Scientist: The target is an acylphosphatase from Pseudomonas, possibly just one domain of it, and the binder is a 77-residue minibinder.

Target: MTGHETPETTLHKEQYHGIATLTGSRNIRGFACALGQYFRSYIAQDIGFSYKWVRLPDGTVHFAIVGSRAVQDVFEHYLTHNQGDYFNSSTFTRYGRNDKAFKRVFNGHFEQRQLPNGFASGGSQ

Starting binder: SEAERLKREFSEAVEELKEKIKKSKKLAENAKSYLISLLDFLRNKVNALPDDEAIEGSKHSIYLYHILKRTVSRINQ

Where do they meet?

Colleague: Mostly on the target's helices. Binder helix 2 lies against target Y38, Y42, H77 and H81, while helix 3 reaches L11, R69, A70, V74 and the stretch from Y42 to I47. All structures and effects on binding here are a model's predictions, not measurements.

Scientist: Take the starting design as the template. What does L35F, in helix 2, do?

Colleague: It gives a poorer predicted binder. The leucine rests against target Y42, and phenylalanine reaches both Y42 and Y38. The extra contact doesn't explain the loss, though a rigid ring may fit less comfortably here.

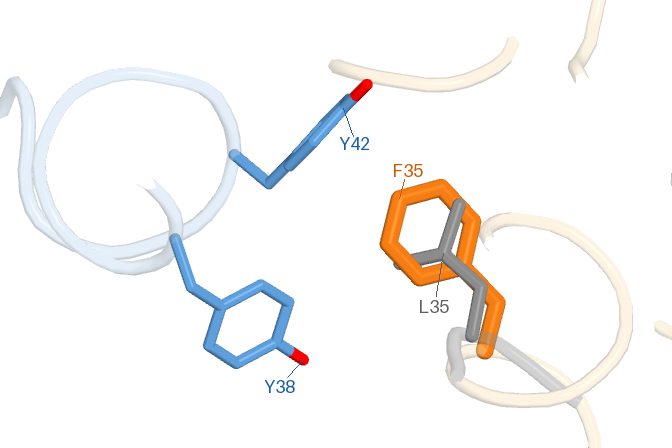
L35F beside target Y38 and Y42, with the old side chain gray, the new one orange and target residues blue. The close-ups each come from a single predicted structure, whose polar contacts are dashed; only those that persist from model to model count as bonds in the text.

Scientist: And Y34L, next door?

Colleague: That is expected to enhance affinity, and the mutant becomes the template. Leucine gives up tyrosine's hydrogen bond to target N82, keeps Y38 and H81, and adds Y78. Binder L38 also reaches target V74. Nonpolar contact with these rings seems to outweigh the hydrogen bond.

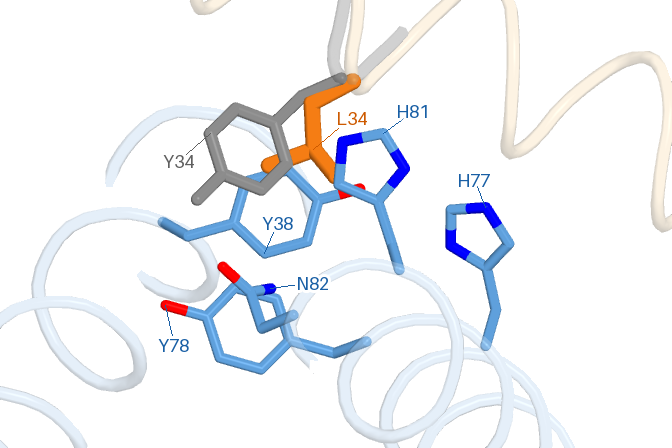
Y34L with target Y38, H77, Y78, H81 and N82.

Scientist: What about E9G in helix 1 with F41Q in helix 2?

Colleague: The mutant is predicted to bind more weakly. Position 9 has no lasting target contact either way. F41 lies against target D73 and H77, while glutamine keeps only H77. Losing the ring may matter, but glycine could also destabilize helix 1.

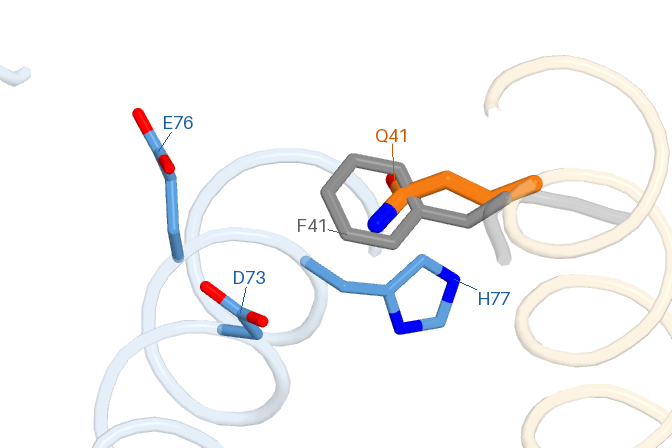
F41Q with target D73, E76 and H77.

Scientist: How do I67L and T71S fare in helix 3?

Colleague: They make a better predicted binder, so both enter the template. L67 only grazes target I43 and I47, which isoleucine contacted more fully. S71 keeps the hydrogen bond to the Y42 backbone but loses threonine's packing there. Meanwhile, binder L64 gains target A70, L68 gains I43 and R74 gains Q45. Perhaps the pair lets the helix settle differently, though neither can be credited alone.

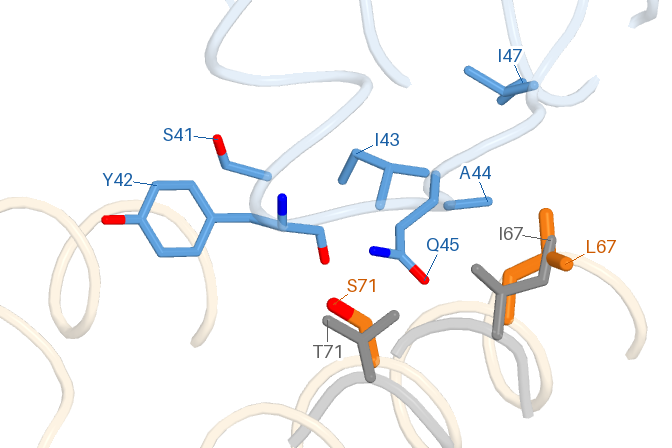
I67L and T71S with target S41, Y42, I43, A44, Q45 and I47.

Scientist: Suppose helix 2 takes two histidines, L34H and L38H.

Colleague: That is expected to reduce affinity sharply. H34 keeps target Y38 and H81 and hydrogen-bonds to H77, while H38 hydrogen-bonds to Y38. However, the bonds to H77 from binder S37 and the backbone at 38 are lost. Burying two polar rings may cost more than their new bonds repay.

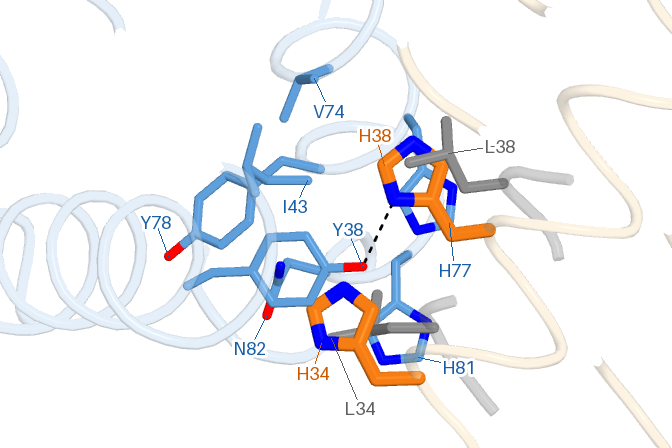
L34H and L38H among target Y38, V74, H77, Y78, H81 and N82.

Scientist: What happens with L34N and R74Y?

Colleague: The mutant is less likely to bind, by the model. N34 keeps target Y38 and H81 and restores a hydrogen bond to N82. In helix 3, R74 had touched target Q45 and hydrogen-bonded to the S41 backbone, and tyrosine does neither. Either that loss or the more polar residue at 34 could be responsible.

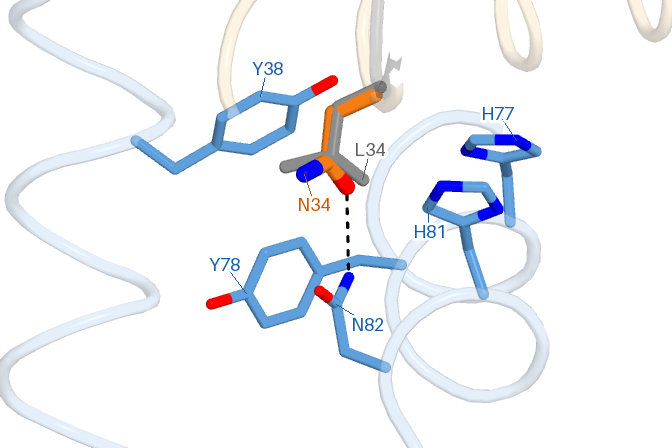
L34N with target Y38, H77, Y78, H81 and N82.

Scientist: Now take A31T, L34Y and H60T together.

Colleague: This mutant is predicted to bind more tightly and becomes the template. T31 touches target Y42, as alanine did. The returning Y34 adds H77 to Y38 and H81. In helix 3, T60 keeps R69 and adds A70, and S71 now hydrogen-bonds to the I43 backbone. Since leucine beat tyrosine earlier, the other replacements may supply the gain or change what suits position 34.

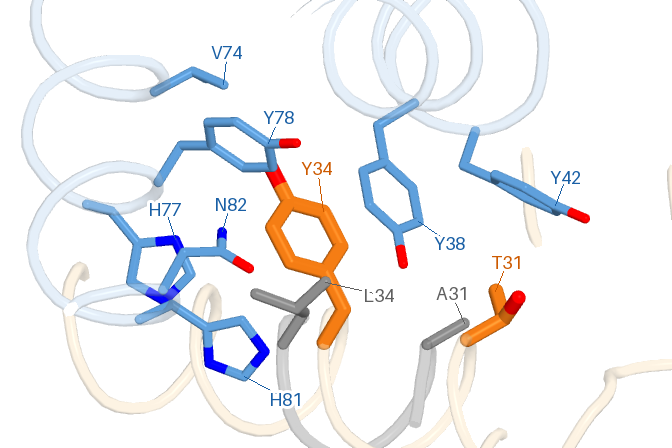
A31T and L34Y with target Y38, Y42, H77, Y78, H81 and N82.

Scientist: What does L68A do by itself in helix 3?

Colleague: It yields a much poorer predicted binder. L68 sits against target I43, whereas alanine scarcely reaches I43 or Y42. Binder L27 also loses Y42, and S71 loses its bond to the I43 backbone. Leucine's nonpolar bulk appears to hold this region together.

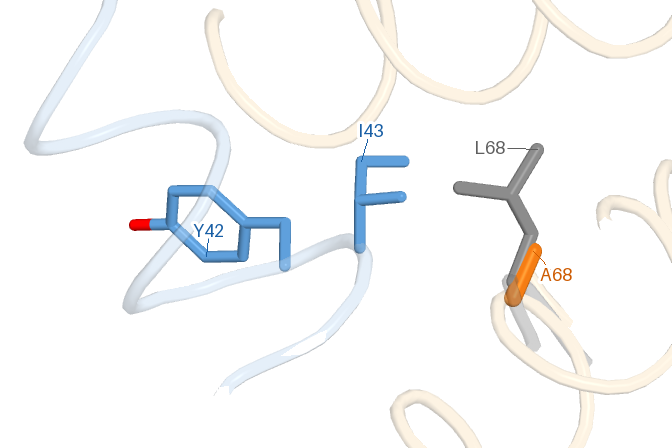
L68A with target Y42 and I43.

Scientist: And Y63W with S71A, on the same helix?

Colleague: Predicted binding is far weaker. Tryptophan keeps tyrosine's contacts with target H12 and A70 and adds E8 and I47. A71 still touches Y42 but has no hydroxyl to bond with the I43 backbone. That missing bond is a plausible cause, although the larger ring could also fit poorly.

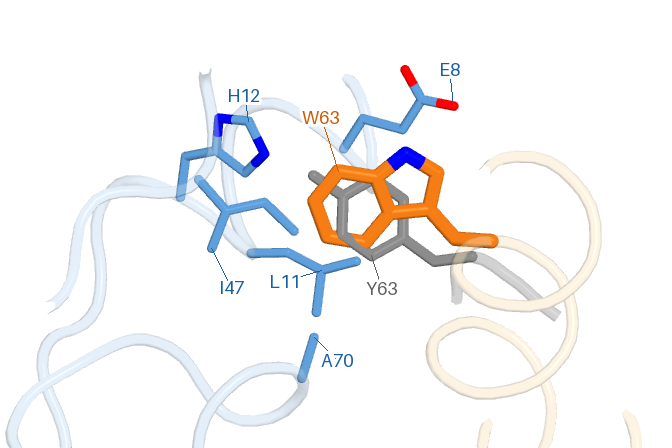
Y63W with target E8, L11, H12, I47 and A70.

Scientist: How about N30S with L68N?

Colleague: The pair is expected to reduce affinity greatly. N30 only brushed target Y38, and serine makes no stable contact. N68 gives up I43, and binder L27 again loses Y42. Asparagine is near leucine in size but polar, so the resemblance to L68A suggests that this spot needs nonpolar contact.

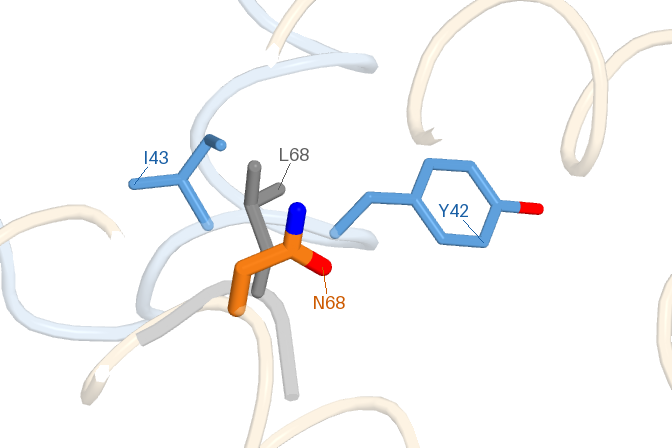
L68N with target Y42 and I43.

Scientist: What comes of Y34A, L35E and R70K?

Colleague: By the model, that mutant is much less likely to bind. The binder shifts on the target, and A34 meets Y42 in place of Y38, H77 and H81. E35 presses against Y42, which leucine only skimmed, and position 70 has no consistent contact either way. Removing the large ring and placing a charge beside an aromatic surface could both contribute.

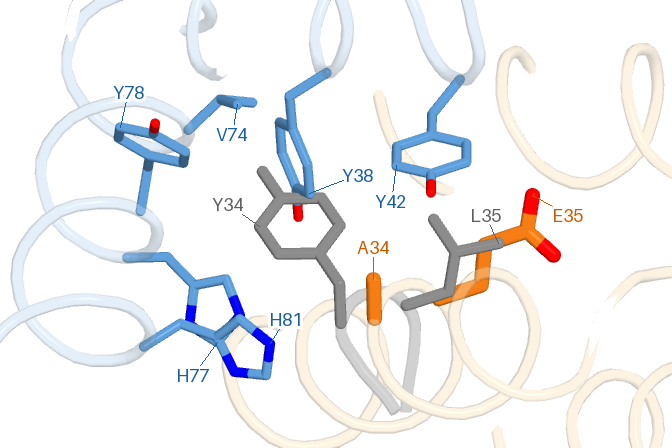
Y34A and L35E with target Y38, Y42, V74, H77, Y78 and H81.

Scientist: Back in helix 3, what about T60K and Y63N?

Colleague: They give a far poorer predicted binder, and the model cannot place it reliably. In the template, T60 touches target R69 and A70, and Y63 covers H12 and A70. Lysine might be repelled by R69, and asparagine offers less surface, but there are no dependable new contacts to confirm either idea.

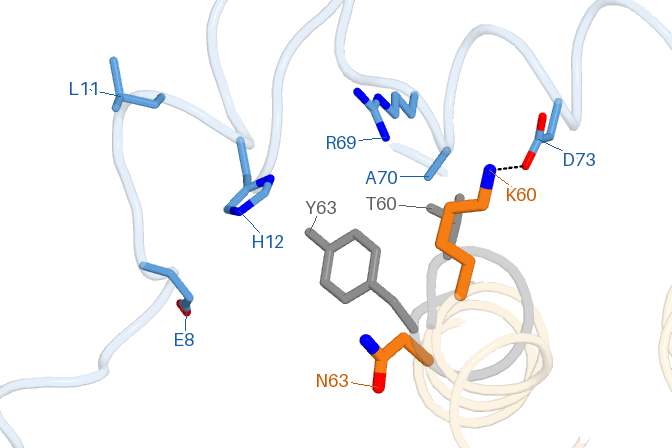
T60K and Y63N with target E8, L11, H12, R69, A70 and D73.

Scientist: And the combination of K45Q, S71E and R74G?

Colleague: It is predicted to bind much more weakly, again with no trustworthy placement. The replacements remove K45, which forms a salt bridge with target D73, and the side chains at 71 and 74 that bond to the I43 and S41 backbone. Glutamate cannot donate a hydrogen bond as serine does, and glycine may loosen the helix, but their shares can't be separated.

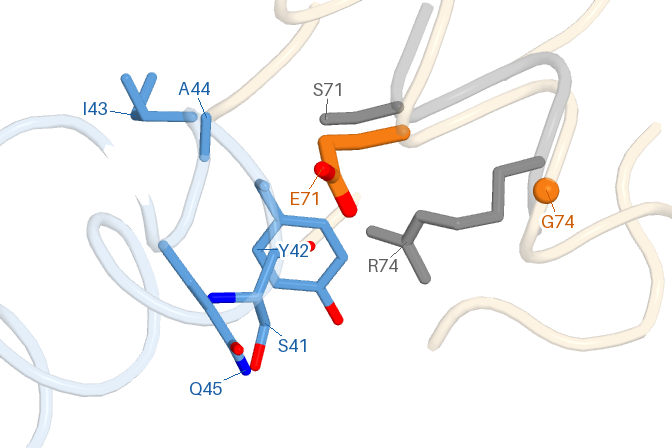
S71E and R74G with target S41, Y42, I43, A44 and Q45.

Scientist: What do T60D, Y63K and R70D do?

Colleague: Expected affinity falls steeply. D60 forms a salt bridge with target R69, but K63 leaves H12 and A70 and merely brushes P7. Position 70 still has no regular partner, and binder L64 loses A70 too. The new charge pair apparently cannot make up for the lost packing.

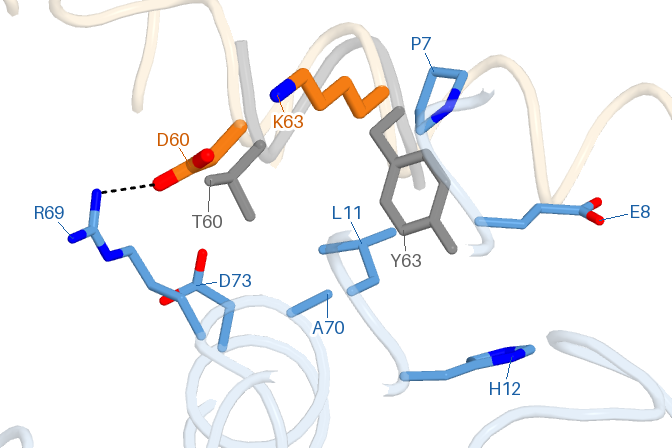
T60D and Y63K with target P7, E8, L11, H12, R69, A70 and D73.

Scientist: How does L68F compare with the template?

Colleague: It is a much poorer predicted binder. Phenylalanine loses leucine's contact with target I43 and finds no steady substitute. As with alanine, L27 loses Y42 and S71 loses its backbone bond. Being nonpolar is evidently insufficient, so leucine's shape probably matters too.

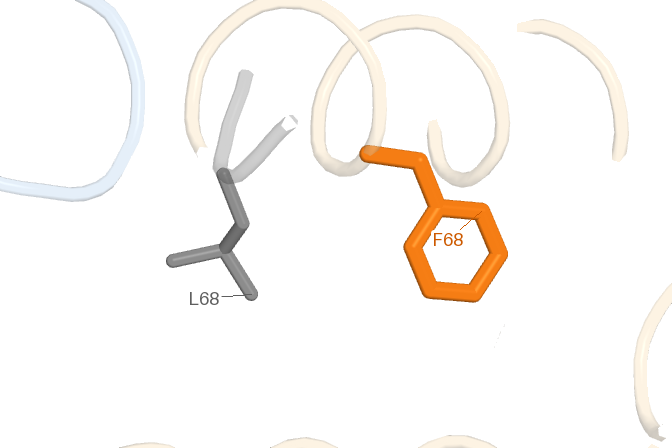
L68F with the old binder laid onto the new pose and no target residue close enough to draw.

Scientist: What about Y34F, T60H and Y63S?

Colleague: The model makes this mutant far less likely to bind. F34 keeps tyrosine's contacts and adds target Y78, while H60 adds L11 and a hydrogen bond to D73. S63, however, trades H12 and A70 for L11, and binder L64 loses A70. Losing the ring at 63 is a reasonable suspect, though it isn't isolated.

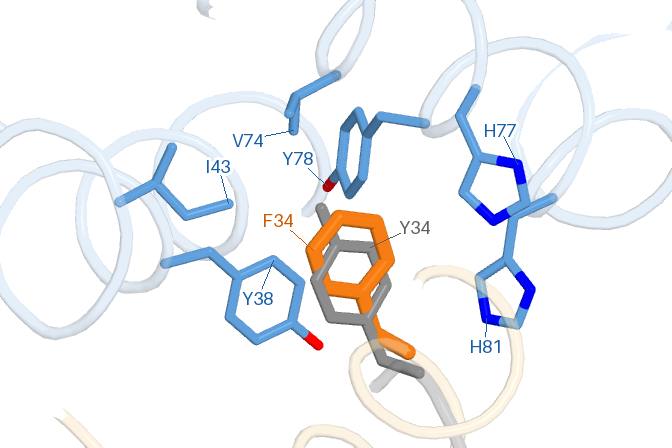
Y34F with target Y38, I43, V74, H77, Y78 and H81.

Scientist: Which design comes out best overall?

Colleague: The template carrying A31T, H60T, I67L and T71S, with tyrosine back at 34. It is a far better predicted binder than the start, and its interface is modelled with confidence.

Final binder: SEAERLKREFSEAVEELKEKIKKSKKLAENTKSYLISLLDFLRNKVNALPDDEAIEGSKTSIYLYHLLKRSVSRINQ

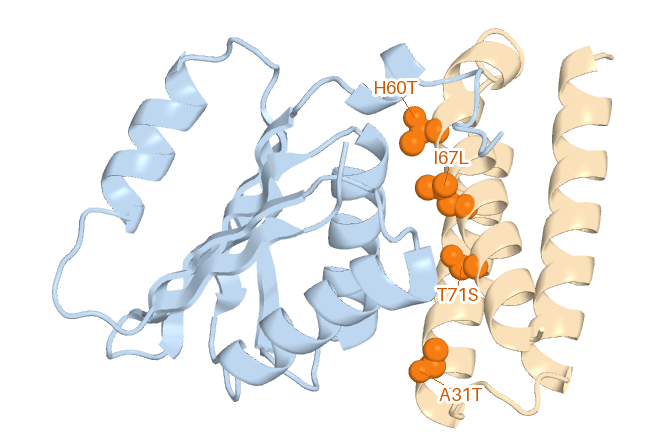
The final complex, with the target pale blue, the binder pale orange and side chains that differ from the start as orange spheres.

Scientist: So what does this target want from a binder?

Colleague: On helix 2, the predictions favor tyrosine or leucine at 34, against target Y38 and H81. Around target H77, they favor keeping S37 for hydrogen bonding and L38 and F41 for packing, with K45 paired to target D73.

On helix 3, the clearest preference is leucine at 68 against target I43, where smaller, polar and aromatic replacements all fare badly. The best design also has T60, Y63 and L64 around target A70, L67 against I43, and S71 and R74 bonding to the target backbone, though the evidence for these is less direct.

The predictions argue against phenylalanine at 35 and, more tentatively, against replacing Y63, removing the hydroxyl at 71, or exchanging nonpolar packing for polar or charged groups. Extra contacts alone do not ensure tighter predicted binding.